# Minibinder substitutions against a predicted acetyltransferase

The target was a predicted acetyltransferase from the Terrabacteria group, or possibly one domain of it.

Target sequence: MRFNEKFDEIKNDKIMLKIIEKNQGNENTIPFYYYDIYLLNTNKQIGKISIRIGNDYSSYYNGNIGFEINKDDQGNNYSYHASKLVIEVAKYHGMEYLNLSCEHDNIASSKIIEKLGSVFIEETVPPKDYVFYYEGISKHKIYRLSIWLD

Starting binder sequence: LSEPVKEFKKKAREIIEEQLAEPELGGDGIEEIAEEVRKMADKDKDELARNVGKRVIRKLKKIDLAEPAEDHKEKLNKIIEKVLDTDDLDDDD

All structures and binding effects were computed rather than measured, so any of them may be mistaken.

## The binder loop and its flanking helices

The first mutant, K75L, replaced a lysine in binder helix 4 that formed a salt bridge with target E68. It ranked far worse than the starting design, which remained the incumbent. No reliable pose emerged, but leucine cannot pair with a carboxylate and probably suited this polar spot poorly.

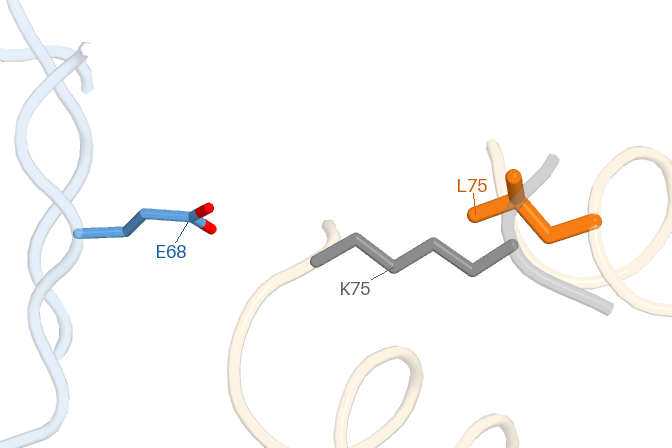
Binder K75L near target E68, with the old side chain in gray, the new one in orange and the target residue in blue. Here and below, any dashes link polar atoms that lie close in one sampled model; only those that persist from model to model count as bonds in the text.

D64S changed a loop aspartate that hydrogen-bonded to target S50. The mutant was predicted to bind worse. Serine lay against target F132 instead, and nearby contacts shifted, with binder L60 leaving F132. The longer, charged aspartate may have helped hold the loop in register.

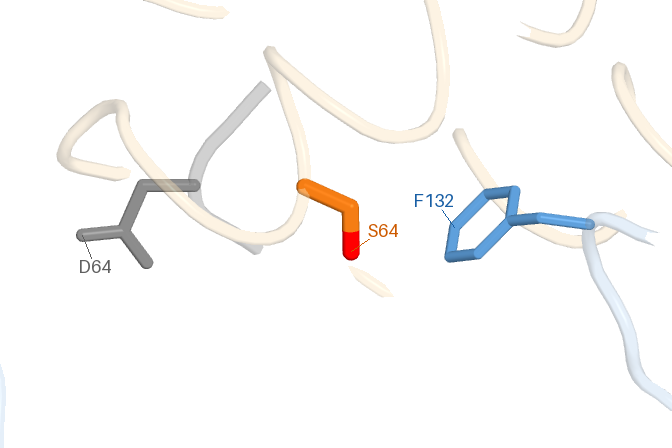
D64S beside target F132, with the old binder laid onto the new pose.

L65I exchanged a loop leucine resting on target F132 for its isomer. It ranked far worse and could not be placed with confidence. Isoleucine branches next to the backbone, a shape this part of the loop may not have accommodated.

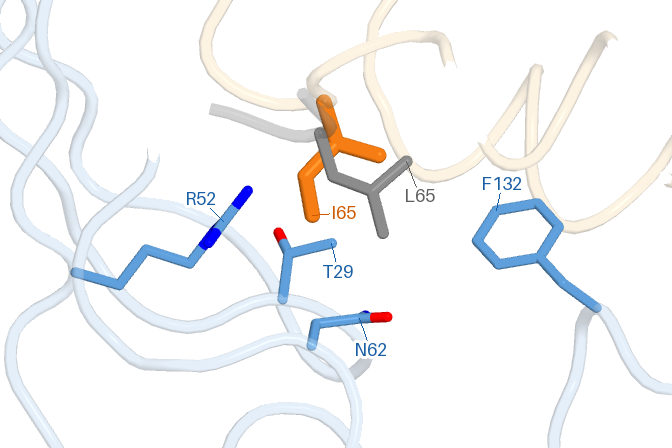
L65I among target T29, R52, N62 and F132.

L60I made the same exchange in helix 3, where the leucine also touched target F132. Predicted binding was worse, and the pose was uncertain. The earlier branch possibly fitted the helix or the aromatic ring less well.

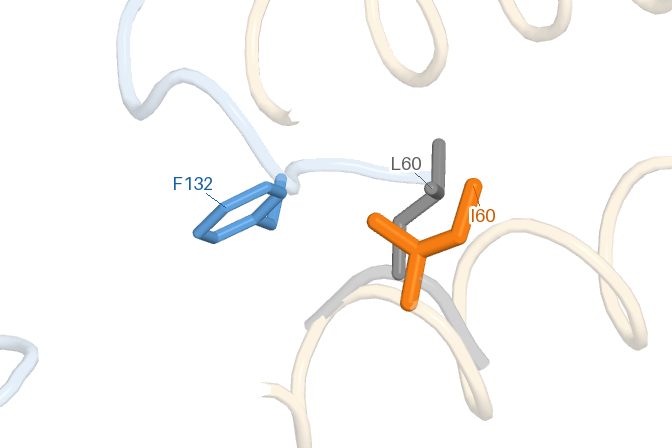
L60I next to target F132.

## Helix 3 and the target's aromatic loop

R58M replaced a helix 3 arginine that lay against target Y134. This mutant ranked far better and became the incumbent. Methionine kept the Y134 contact, while binder D64 gained a salt bridge with target R52. A slender, flexible chain probably fitted the tyrosine better than one ending in a broad guanidinium group.

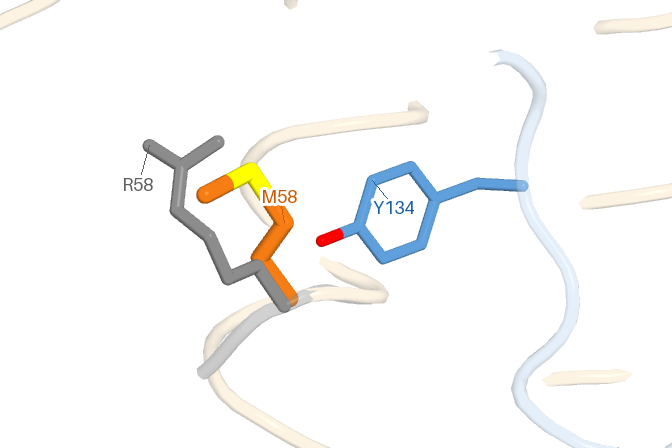
R58M against target Y134.

K61G removed a helix 3 side chain that formed a salt bridge with target E103, touched target Y130, F132, I137 and H140, and hydrogen-bonded to that histidine. The mutant was predicted to bind better, and the substitution was carried forward. Glycine only grazed F132, and binder R38 moved a hydrogen bond from the backbone of target K128 to that of V131. The contacts did not explain the gain, although confining a lysine there may have cost more than it returned.

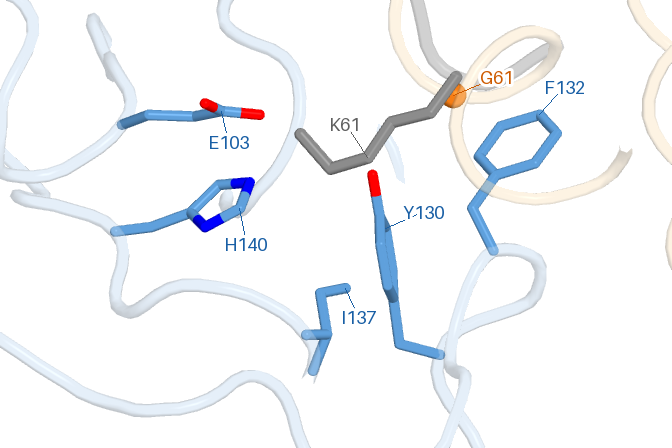
K61G with target E103, Y130, F132, I137 and H140.

## The binder loop over the target's strands

P68V altered the loop proline that sat on target E21 and Y34. It ranked far worse than the incumbent, with no dependable pose. Proline restricts the backbone, and that stiffness may have shaped the turn into helix 4.

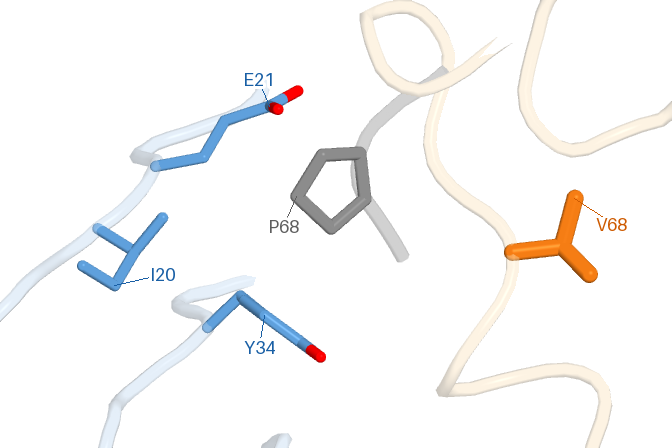
P68V near target I20, E21 and Y34, with the mutant laid onto the earlier design's pose.

L65W put tryptophan in place of the loop leucine touching target F132. Predicted binding was far worse, and the complex could not be modelled confidently. The indole was probably too large for the available space.

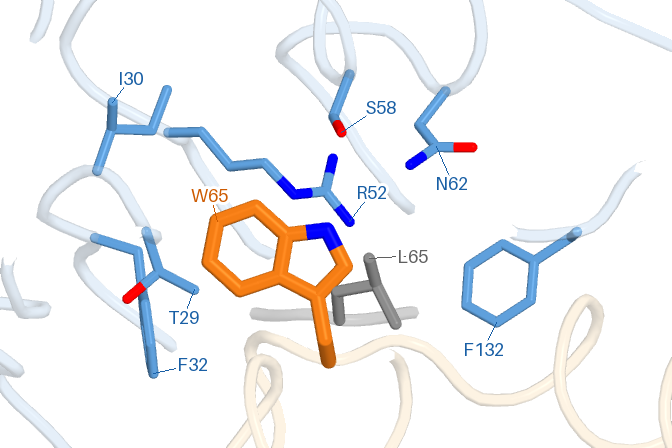
L65W among target T29, I30, F32, R52, S58, N62 and F132.

L65F tried a smaller aromatic ring at the same contact with target F132. It too ranked far worse and lacked a reliable pose. Together with isoleucine and tryptophan, it suggested a site intolerant of extra width or bulk.

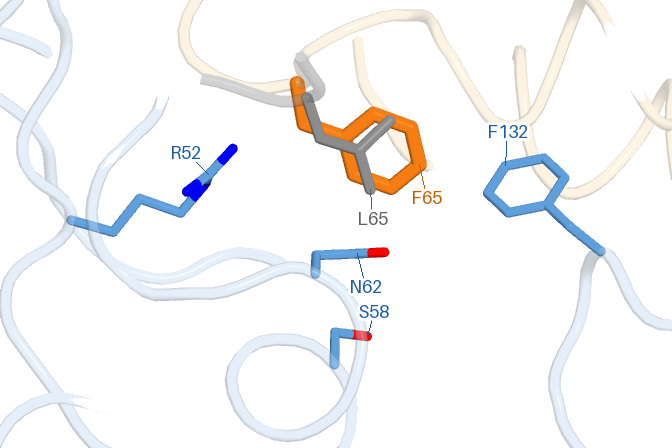
L65F with target R52, S58, N62 and F132.

A66L enlarged a loop alanine nestled against target F32 and R52. The mutant was predicted to bind far worse. Leucine kept both partners and also reached target Y34 and S50, but binder D64 lost its hydrogen bond to S50, and binder P68 and D28 left target E21 and T29, respectively. The larger side chain seemed to gain contacts by prying others apart.

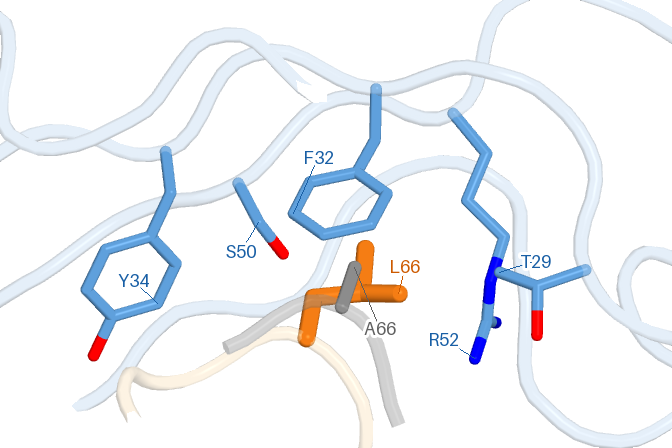
A66L amid target T29, F32, Y34, S50 and R52.

## The helical faces and interface edges

M58V+A69H changed the helix 3 methionine on target Y134 and a helix 4 alanine that only brushed target E21. The pair ranked far worse and gave no trustworthy pose. Valine may have been too short for the tyrosine, or histidine too bulky for its site, but the effects could not be separated.

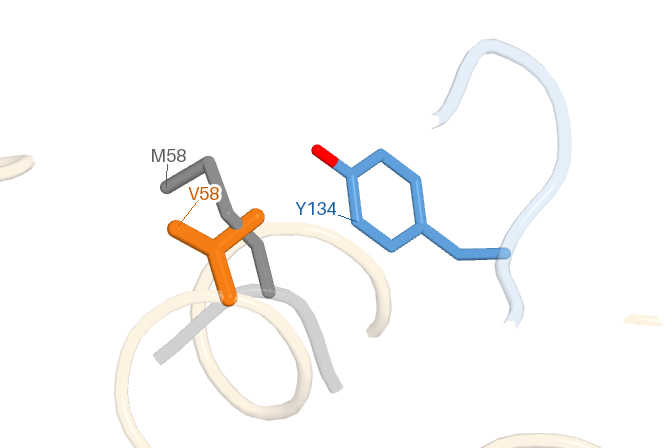
M58V beside target Y134.

E35R+E67M replaced two binder glutamates. E35 in helix 2 touched target V131, while E67 in the loop lay on target Y34, close to the like charge of target E68. The mutant ranked better and became the incumbent. M67 kept the Y34 contact, R35 scarcely reached V131, and binder R38 returned to the backbone of target K128 and also met target Y133. Relief of charge repulsion was a plausible reason, though neither substitution was tested alone.

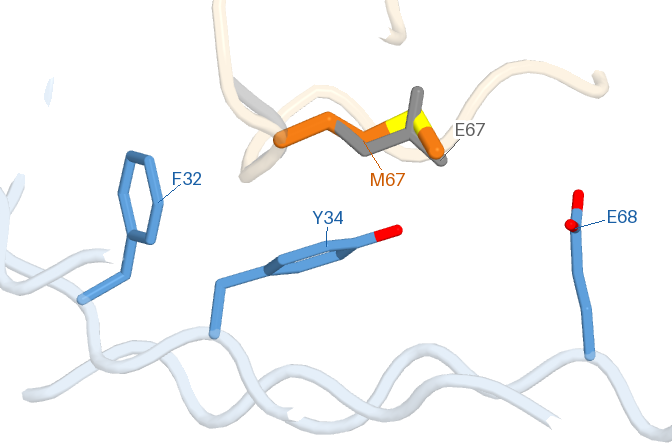
E67M with target F32, Y34 and E68.

N51D+M58K changed two helix 3 residues, an asparagine with no lasting target contact and the methionine on target Y134. Predicted binding was about the same, so the incumbent stayed. D51 found no steady partner, and K58 lay against Y134. Lysine's unbranched chain apparently stood in for methionine, suggesting that shape mattered more here than neutrality.

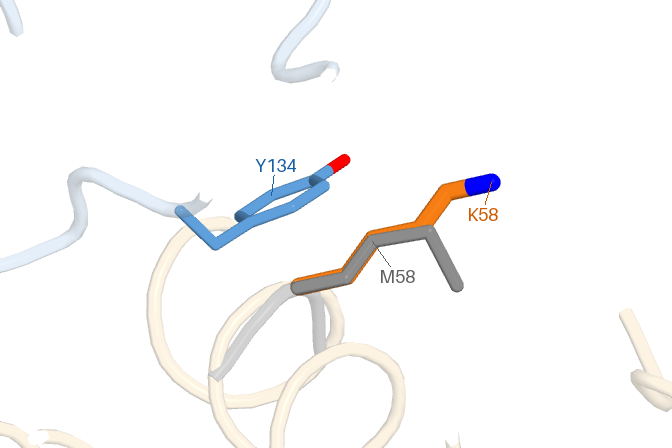
M58K against target Y134.

E31I+K75E replaced a helix 2 glutamate touching target V131 and F132, along with the lysine paired with target E68. This mutant ranked worse. I31 kept only V131, and E75 had no stable contact. The broken salt bridge probably contributed, although the lost F132 contact could also have mattered. The contacts did not explain why this setback was milder than that of K75L.

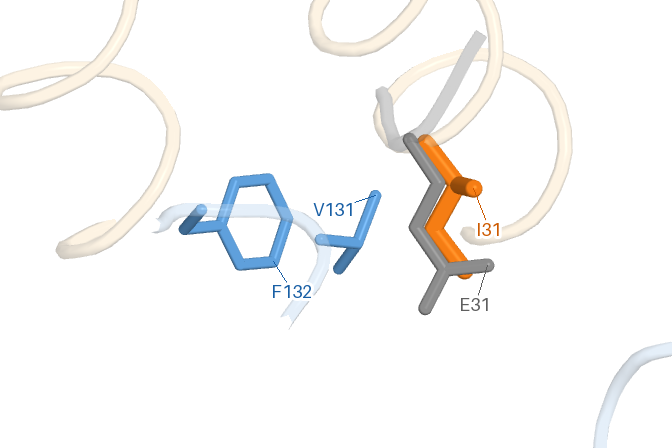
E31I near target V131 and F132.

A34F+K54V altered a helix 2 alanine against target F132 and a helix 3 lysine against target Y134. It was predicted to bind far worse, and its placement was uncertain. Phenylalanine may have crowded the target loop, or valine may have lacked lysine's reach, and neither could be blamed alone.

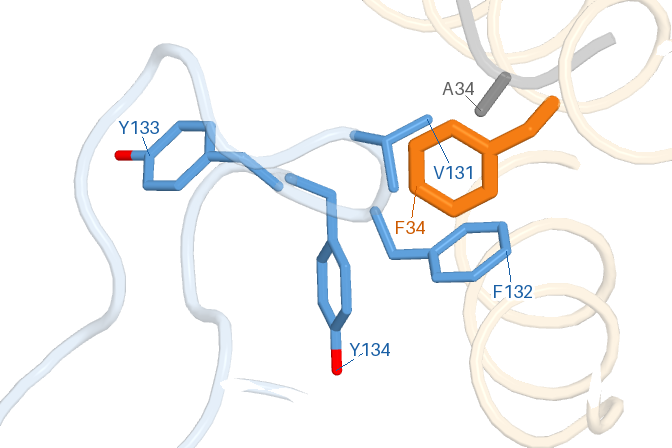
A34F beside target V131, F132, Y133 and Y134.

## The loop and helices 2 and 4

L65G removed the loop side chain that rested on target F132. The ranking was essentially unchanged, and the substitution was not kept. Glycine made only glancing contact with target F32 and R52. Leucine's packing therefore seemed dispensable, and the earlier losses at this position more likely reflected poor steric fit.

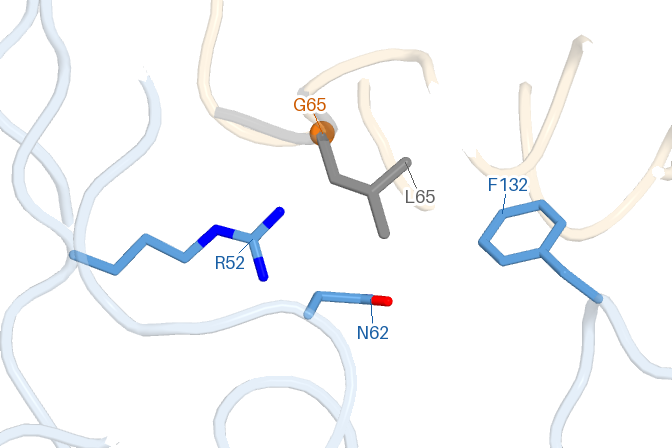
L65G with target R52, N62 and F132.

D71Q+K75R changed two helix 4 residues, the aspartate that touched and hydrogen-bonded to target Y34 and the lysine bridging to target E68. The mutant ranked about level with the incumbent and did not replace it. Q71 still touched Y34 without the hydrogen bond, and R75 preserved the salt bridge. Either positive side chain appeared adequate opposite E68.

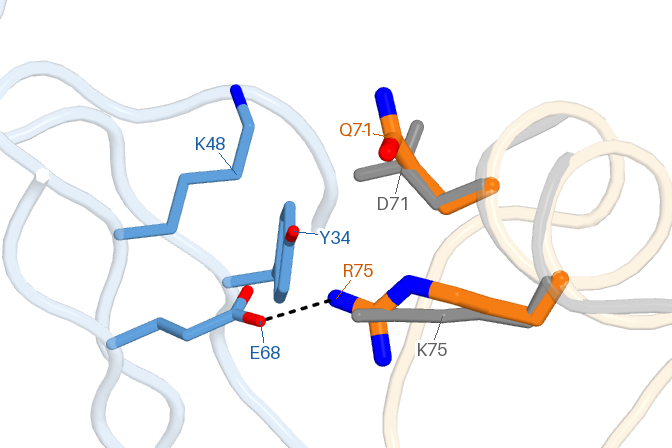
D71Q+K75R near target Y34, K48 and E68.

E31L+M67V replaced the helix 2 glutamate on target V131 and F132 and the loop methionine on target Y34. Predicted binding was far worse. Both new residues kept those partners, and binder R38 gained a hydrogen bond to the backbone of target Y130, but binder D28 and P68 lost their contacts with target T29 and E21, respectively. Either branched side chain might have shifted how the binder sat.

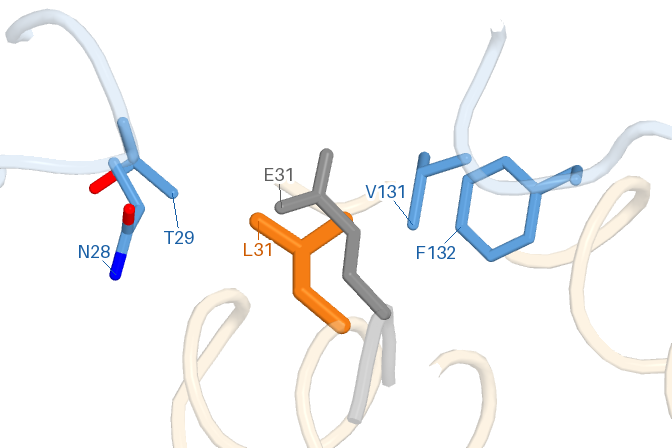
E31L among target N28, T29, V131 and F132.

## The whole interface

The best design carried E35R+R58M+K61G+E67M. It ranked far better than the start, and its interface was predicted with confidence.

Final binder sequence: LSEPVKEFKKKAREIIEEQLAEPELGGDGIEEIAREVRKMADKDKDELARNVGKRVIMKLGKIDLAMPAEDHKEKLNKIIEKVLDTDDLDDDD

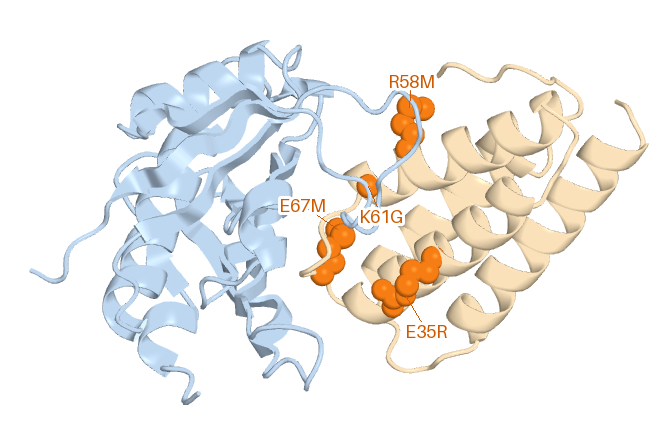
The final complex, with the target in pale blue, the binder in pale orange and the side chains that differ from the start as orange spheres.

The predictions favored a binder that fitted closely around target F132 and Y134. Binder I30, E31, A34, I57, L60 and L65 surrounded F132, while binder K54, I57 and M58 covered Y134. Position 58 did best with a long, unbranched chain, either methionine or, in a double mutant, lysine. Position 60 preferred leucine to isoleucine, and position 61 preferred glycine to lysine. At the edges, binder D28 and R38 hydrogen-bonded to target N26 and the backbone of target K128, respectively.

Over the target's strands, the favored binder loop had aspartate at 64 for target S50, a small alanine at 66 against target F32 and R52, and proline at 68 on target E21 and Y34. Methionine at 67, introduced together with arginine at 35, covered Y34 without putting a negative charge near target E68. That glutamate was best met by lysine or arginine at binder position 75.

The predictions disfavored aromatic rings or isoleucine at binder position 65, added bulk at 66, and loss of the positive charge at 75. Every mutant that introduced valine or isoleucine also ranked lower, although several carried a second substitution. Fit appeared to matter more than the extent of contact, since a side chain could touch more of the target and still leave the design predicted to bind worse.